Scientist: The target is a virulence protein from Alistipes, with this sequence: MPTAMESVFTGSITIDGEQVTVRRTAGGEVWLTQLEIARLFGIFEAAVRANIRAIYRSEALRRGRTLRIVHGVELYSLEMIAALAFRLRSLESEAFRRWLLRPAGPEIRLVAIAGEEPVC

The starting binder is an antibody Fv: VH: QVQLVQSGAEVKKPGASVKVSCKGSGYTFTDALMHWVRQAPGQRLEWIGEIYPNDDDAKYNQKFKGRVTLTVDISASTAYMELSSLRSEDTAVYYCARELLPPKGYIDIWGQGTLVTVSS VL: DVVMTQSPLSLPVTPGEPASISCRSSQSLLELFGTNDLNWYLQKPGQSPQLLIYGASNRASGVPDRFSGSGSGTDFTLKISRVEAEDVGVYYCMQDYQVPPTFGQGTKVEIK

Backbone model:
Amino acid sequence: MPTAMESVFTGSITIDGEQVTVRRTAGGEVWLTQLEIARLFGIFEAAVRANIRAIYRSEALRRGRTLRIVHGVELYSLEMIAALAFRLRSLESEAFRRWLLRPAGPEIRLVAIAGEEPVC
Amino acid sequence: QVQLVQSGAEVKKPGASVKVSCKGSGYTFTDALMHWVRQAPGQRLEWIGEIYPNDDDAKYNQKFKGRVTLTVDISASTAYMELSSLRSEDTAVYYCARELLPPKGYIDIWGQGTLVTVSS
Amino acid sequence: DVVMTQSPLSLPVTPGEPASISCRSSQSLLELFGTNDLNWYLQKPGQSPQLLIYGASNRASGVPDRFSGSGSGTDFTLKISRVEAEDVGVYYCMQDYQVPPTFGQGTKVEIK
């Protein structure tokens, strides 16, 4: 039976002032838990969860593309993390947004995710 | 052995409601999305909606606007689809179908189908 | 909604011969980093659909290698290199790029 999820490297992101560092798996992936995202952006975990639910409800992202479960733990893709950066209000989320939008080399071609659209 | 087993055929009158069940086995029910798809006689497959069991969060085809409700009972590993205000054009075989979350992310296993007949 | 158009709608084949089914989408299904959200299903007579191909070109587990998928963007093809009697049924393409997921009309493959 699988016993430890914490030992599996799934990528990481650190924000130090304006400097953003993304460490990817060998497959080029980043997957973070809700708690890791909360720590990344300096926001309460409850706020992260609420915004994840809002993003899925708006259909801006699909669970089948952005959510993974490993040993019962939900992990979220870089696309979800980027979408959250545009909804959350913190120094860290603003730094992440600026980092995403800077002119960059090929490996930084993620498209900024639009905020919530009104639903009729 | 992964299986989705659905409830039996139903005959309903116009204006009534129907609730179809889908019991999953052979996999962890909460590791996947559950989709519902129908096929009217001689017609193409038509997506009804999807639900993520852990989150009580469902998405619906707008065509069924307000008439469909998707729910789950995690303890029974069972998903439900309720369609109300039935019309004769709702006569179809209704399928549940599983989508594993990434890295797979596609609908792979279908239930056996449930014929719902709506006639006066 | 994304419209999926299959051709031909009816495909009588001789056992041992190749078969080819086309599927066209009304908009691109290609995601940013190269995957196409296009799947192929076979519905054998009296059965529920079964997955053959996902991501335009990947065979699902247990699917014989006589089945292959190709294409990108808006134009996709399913090929059966040598049709067998067990391959009869209706083949559907499905896009899973945009809500709602949508299916093609189906291509009925039958032995002549």

Where do they meet?

Colleague: Around a target loop carrying Arg62, Arg63 and Arg65, beside the strand residues Leu67, Ile69 and Glu74. Binder residues are marked VH or VL and numbered sequentially along each chain; unmarked residues are the target's. All structures and binding changes here are computed, not measured.

Scientist: With the start as our template, what do VH N54K and VL Y97R do together?

Colleague: VH Asn54 only grazes Ile69 and Glu74, as VL Tyr97 does Arg62. Predicted binding is improved, and this mutant becomes the template. The pose shifts, VH Lys54 hydrogen-bonds to the Gly72 backbone, and VL Arg97 forms a salt bridge with Glu79. Either long, basic side chain could help by reaching a new partner.

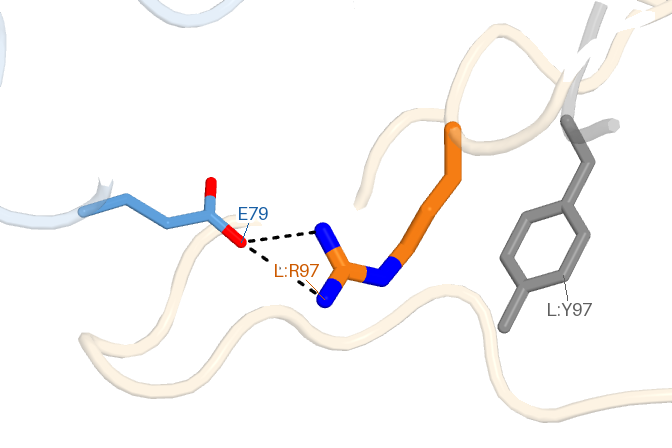
VL Y97R with Glu79, showing the old side chain in gray, the new one in orange and the target in blue. Here and below, any dashes link polar atoms that lie close in one sampled model; the description keeps to bonds found in a majority of the models.

Scientist: What about VL V99L?

Colleague: In the template, VL Val99 rests against Arg62. The edit is computed to be favorable and is carried forward. Leucine contacts both Glu59 and Arg62, so its extra carbon probably fills the space better. VH Glu99 also gains a salt bridge to Arg62.

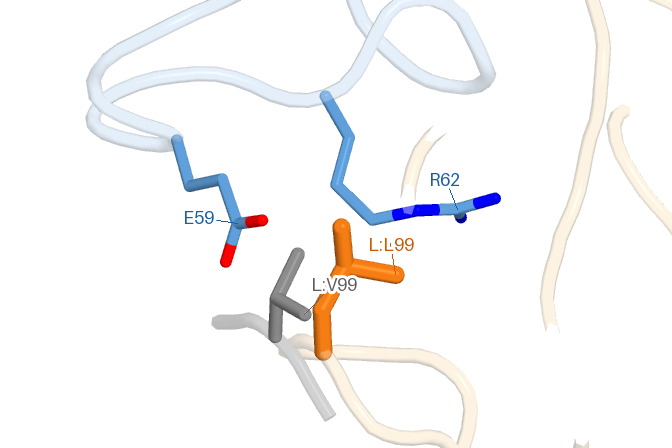
VL V99L with target Glu59 and Arg62.

Scientist: And VL R97F with VL P101L?

Colleague: Both are in CDR-L3. VL Arg97 now just brushes Arg62, without the Glu79 bridge, and VL Pro101 has no stable target contact. The pair comes out ahead in the prediction and becomes the template. Each new side chain touches Arg62 only lightly, so the contacts don't explain the gain.

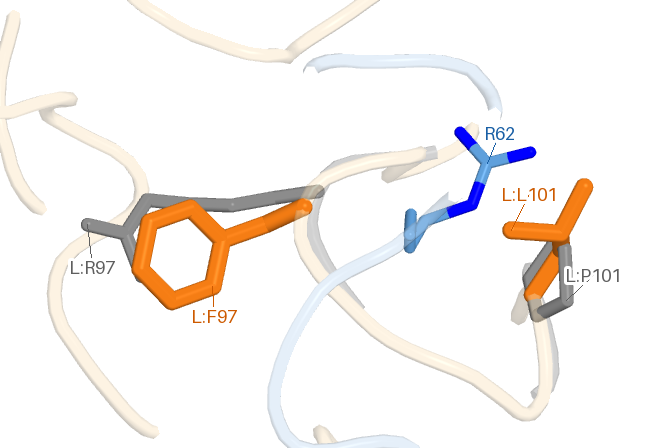
VL R97F and VL P101L with target Arg62.

Scientist: How does VL D37S fare?

Colleague: VL Asp37, in CDR-L1, lies against Arg65 and makes a salt bridge with it. Predicted binding is essentially unchanged, so the template stays. Serine hydrogen-bonds to Arg65, which may suffice because VH Glu99 and VL Asp96 also supply negative charge there.

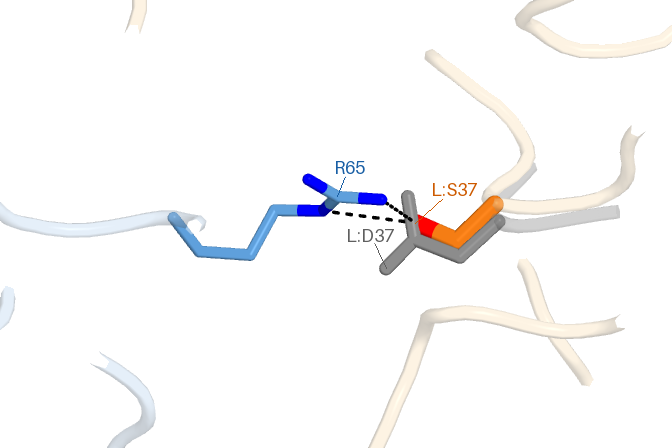
VL D37S with target Arg65.

Scientist: What happens with VH Y52I?

Colleague: VH Tyr52, in CDR-H2, lies across Arg63, Leu67 and Ile69 and hydrogen-bonds to Glu74. This mutant is a much poorer predicted binder. Isoleucine keeps only the Arg63 contact, VH Leu33 and VH Asp57 stop packing against that arginine, and VH Lys54 loses its bond to Gly72. A short, branched side chain apparently cannot replace the broad ring and its hydroxyl.

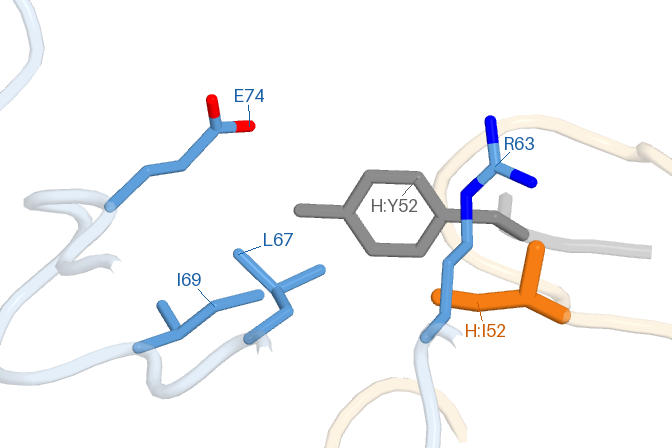
VH Y52I with target Arg63, Leu67, Ile69 and Glu74.

Scientist: Suppose we combine VL F33Q and VL D96S?

Colleague: VL Phe33 makes no consistent contact. VL Asp96 has a salt bridge to Arg65, and its backbone hydrogen-bonds to Arg62 and Arg65. The mutant comes out level in the prediction and isn't adopted. VL Gln33 stays off the target, while VL Ser96 keeps the backbone bonds and hydrogen-bonds to Arg65, plausibly compensating for the lost bridge.

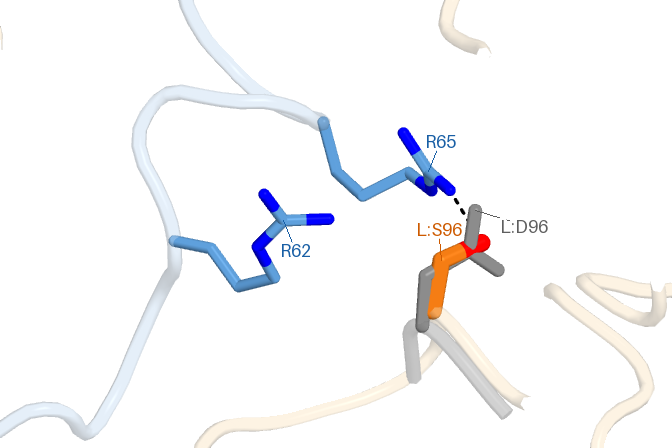
VL D96S with target Arg62 and Arg65.

Scientist: What of VH L33I together with VH Y52R?

Colleague: VH Leu33, in CDR-H1, leans on Arg63, which VH Tyr52 also touches along with the strand residues. Predicted binding is sharply reduced. No reliable pose emerges, so there are no new contacts to read. Replacing the ring with a positive charge beside Arg63 is a plausible cause, though neither edit is isolated.

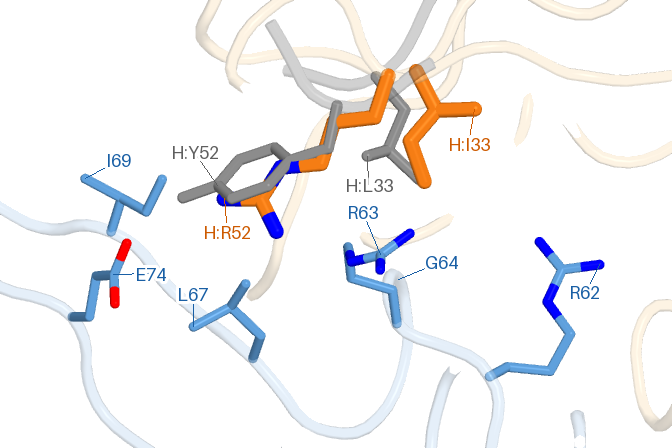
VH Y52R and VH L33I with target Arg62, Arg63, Gly64, Leu67, Ile69 and Glu74.

Scientist: And VL L32F?

Colleague: VL Leu32 sits in CDR-L1 with no lasting hold on the target. The edit is computed to be neutral, and the template keeps leucine. Phenylalanine finds no steady partner either, which probably explains why the extra bulk matters little.

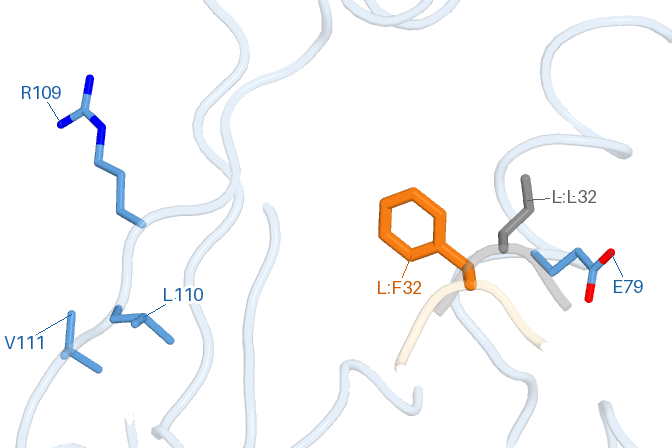
VL L32F with target Glu79, Arg109, Leu110 and Val111.

Scientist: What does VL L32M do?

Colleague: It replaces the same unengaged leucine. Predicted binding is about the same, and the template stands. Flexible methionine also fails to settle on the target, suggesting that this position lies outside the working interface.

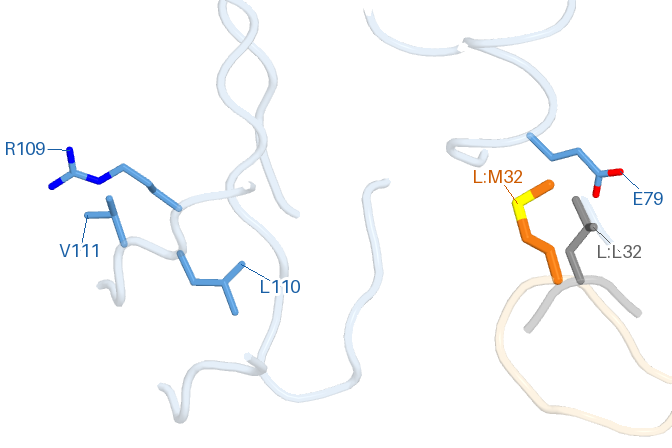
VL L32M with target Glu79, Arg109, Leu110 and Val111.

Scientist: How about VH H35F plus VH P103Q?

Colleague: VH His35 skims Arg62, and VH Pro103, in CDR-H3, skims Arg68. The mutant comes out behind in the prediction. VH Phe35 has no steady contact, and VH Gln103 still only grazes Arg68. The pose shifts, however, and VH Glu99 loses its salt bridge to Arg65. Either original residue might help position the loops.

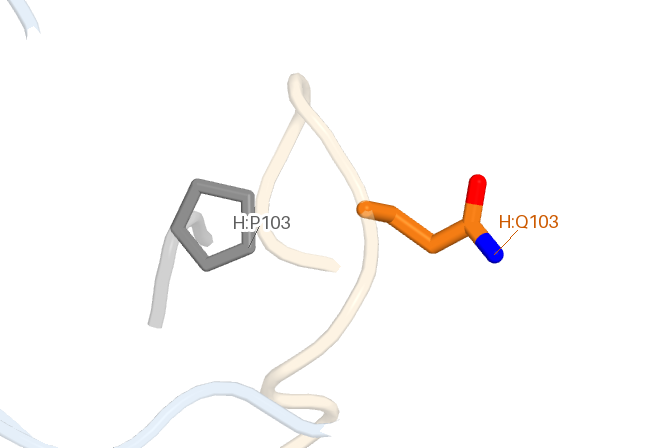
VH P103Q, with the old binder laid onto the new pose and no target residue near enough to draw.

Scientist: What is the result for VH L33N?

Colleague: It removes the leucine resting on Arg63, and is computed to be unfavorable. Asparagine makes only glancing contact with Arg62, Arg63 and Gly64. Meanwhile Arg65 loses its bridge to VH Glu99 and its bond to the VL Asp96 backbone. Leucine's nonpolar packing may help seat the whole target loop.

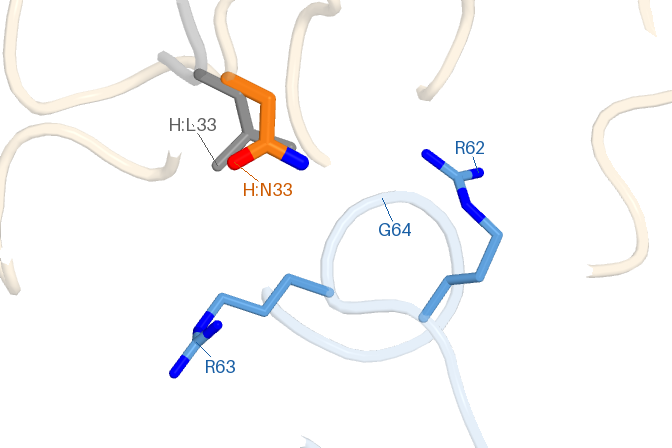
VH L33N with target Arg62, Arg63 and Gly64.

Scientist: And VH L33Y paired with VL L32F?

Colleague: Of these leucines, only VH Leu33 has a steady partner, Arg63. The pair falls far behind the template in the prediction. VH Tyr33 packs against Arg63 and hydrogen-bonds to its side chain and backbone, while VL Phe32 brushes target Leu100. But VH Tyr52 loses Ile69 and Glu74, and VH Lys54 loses Gly72. Since VL L32F alone is neutral, the tyrosine is the likelier cause, its bulk perhaps displacing contacts worth more than those it adds.

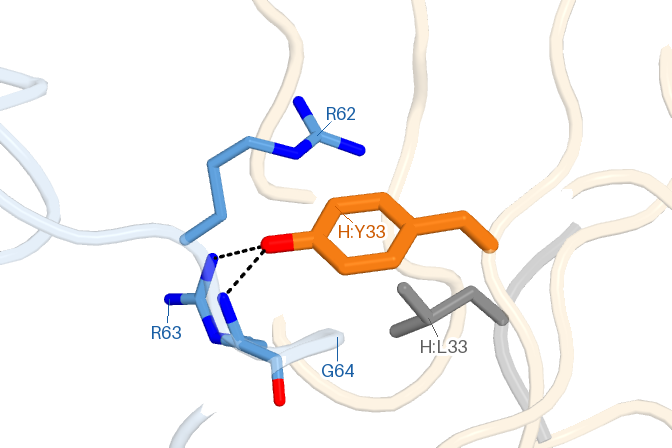
VH L33Y with target Arg62, Arg63 and Gly64.

Scientist: Where does VL D37E land?

Colleague: VL Asp37 has both packing and a salt bridge with Arg65. With glutamate, predicted binding is reduced. The packing remains but the bridge goes, and Arg65 also loses its bonds to VH Glu99 and the VH Gly105 backbone. Given that serine is tolerated, fit seems to matter more than charge here, and glutamate is probably too long.

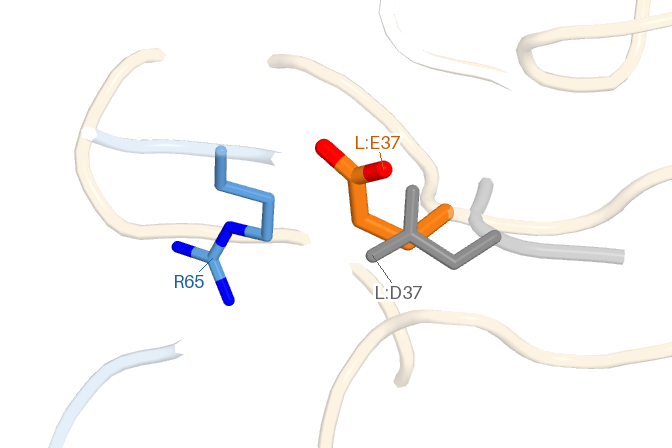
VL D37E with target Arg65.

Scientist: What follows from VH G105V with VL Q98R?

Colleague: VH Gly105 hydrogen-bonds to Arg65 through its backbone, and VL Gln98 hardly reaches Arg62. The result is a poorer predicted binder. Both new residues keep those contacts, but VH Pro102 comes off Gly64 and Arg65, and VL Asp96 loses its backbone bond to Arg65. Crowding by valine or added positive charge near the arginines could be responsible.

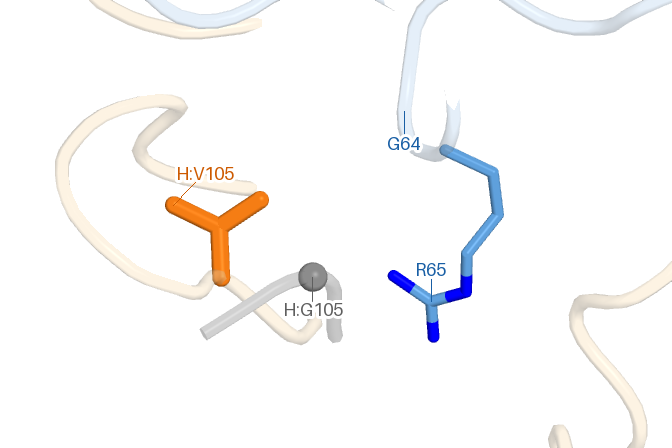
VH G105V with target Gly64 and Arg65.

Scientist: How do VH E50Y and VL F33V compare with the template?

Colleague: VH Glu50, in CDR-H2, forms a salt bridge with Arg62, while VL Phe33 has no regular partner. The combination is computed to be strongly unfavorable. VH Tyr50 hydrogen-bonds to Arg63 instead, VL Leu99 loses its packing on Arg62, and VL Val33 remains unengaged. The loosened hold on Arg62 is the likely reason, although the edits aren't separated.

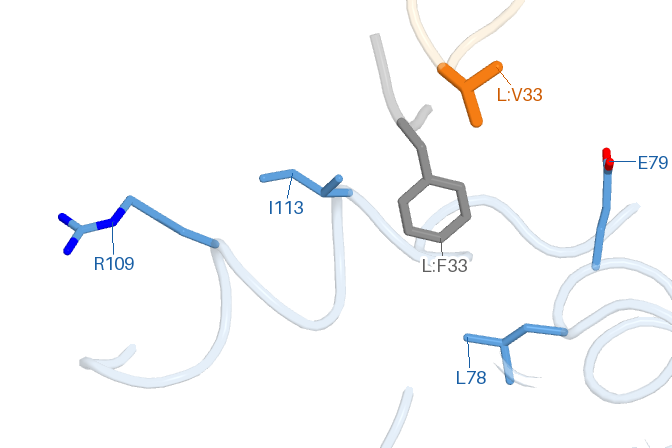
VL F33V with target Leu78, Glu79, Arg109 and Ile113.

Scientist: What about VH P102Q with VH G105H?

Colleague: VH Pro102 nestles against Trp31, Gly64, Arg65 and Leu67, and VH Gly105 has its backbone bond to Arg65. Predicted binding is roughly unchanged, so the template is retained. The VH Gln102 backbone bonds to Arg68 and its side chain to the Ile69 backbone, while VH His105 both packs and hydrogen-bonds with Arg68. CDR-H3 seems to trade one set of contacts for another of similar worth.

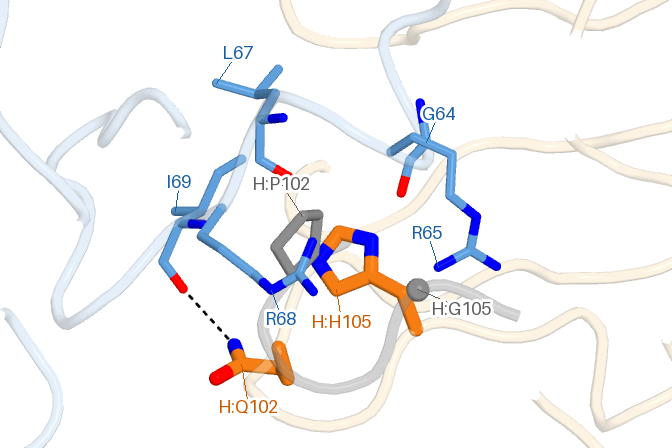
VH P102Q and VH G105H with target Gly64, Arg65, Leu67, Arg68 and Ile69, the old binder laid onto the new pose.

Scientist: And VH D55N with VL L32D?

Colleague: VH Asp55 sits near Glu74, a like charge, and VL Leu32 has no stable contact. Predicted binding is greatly reduced, and the binder's placement is too uncertain to interpret. The template's contacts don't explain this, since removing a repulsion should help. VH Asp55 does bridge to Arg63 in the starting design, so its charge may matter, but VL Asp32 could also be the cause.

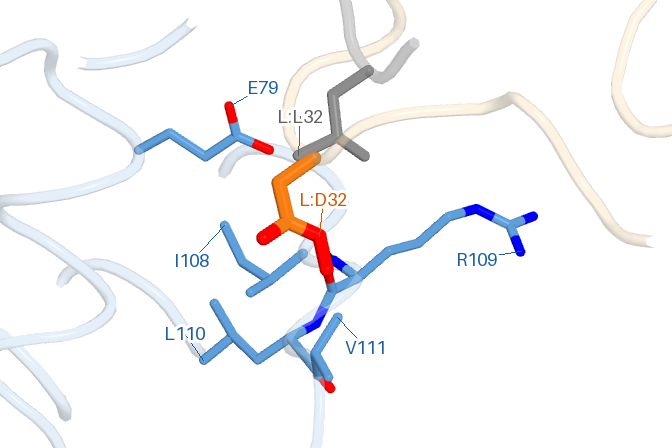
VL L32D with target Glu79, Ile108, Arg109, Leu110 and Val111.

Scientist: Which design is best overall?

Colleague: The template carrying VH N54K with VL Y97F, V99L and P101L. It is a far better predicted binder than the start, with a confidently modelled interface. Its sequence is: VH: QVQLVQSGAEVKKPGASVKVSCKGSGYTFTDALMHWVRQAPGQRLEWIGEIYPKDDDAKYNQKFKGRVTLTVDISASTAYMELSSLRSEDTAVYYCARELLPPKGYIDIWGQGTLVTVSS VL: DVVMTQSPLSLPVTPGEPASISCRSSQSLLELFGTNDLNWYLQKPGQSPQLLIYGASNRASGVPDRFSGSGSGTDFTLKISRVEAEDVGVYYCMQDFQLPLTFGQGTKVEIK

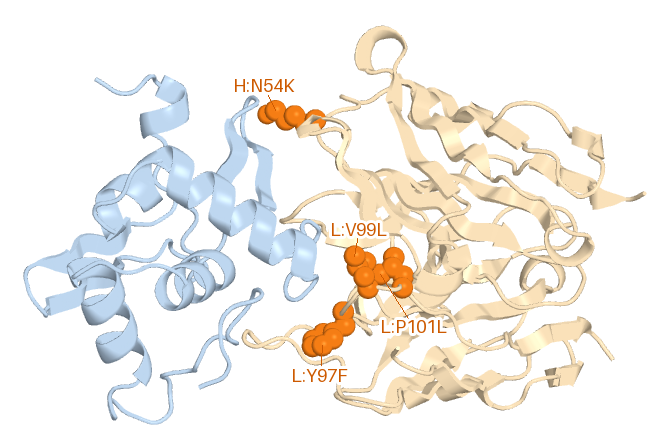
The final complex, with the target pale blue, the binder pale orange and side chains that differ from the start as orange spheres.

Scientist: So what does this target want from a binder?

Colleague: The predictions favor acidic partners around its arginine loop: VH Glu50 and VH Glu99 for Arg62, VH Asp57 for Arg63, and VH Glu99 with VL Glu31, VL Asp37 and VL Asp96 for Arg65. A small hydrogen-bonding serine can stand in at VL 37 or VL 96.

They also favor well-fitted packing, with tyrosine at VH 52, leucine at VH 33 against Arg63, and leucine at VL 99 against Glu59 and Arg62. VH Leu101 and VH Pro102 cover the patch around Leu67, though a polar CDR-H3 arrangement does about as well. VH Lys54, VL Phe97 and VL Leu101 belong to favored pairs of edits, so their individual worth is unknown.

The predictions argue against losing the ring at VH 52, putting asparagine or a bulky aromatic at VH 33, and lengthening the acid at VL 37. Paired edits also suggest caution about removing the acids at VH 50 and VH 55. A new hydrogen bond is not expected to help if it costs the surrounding contacts.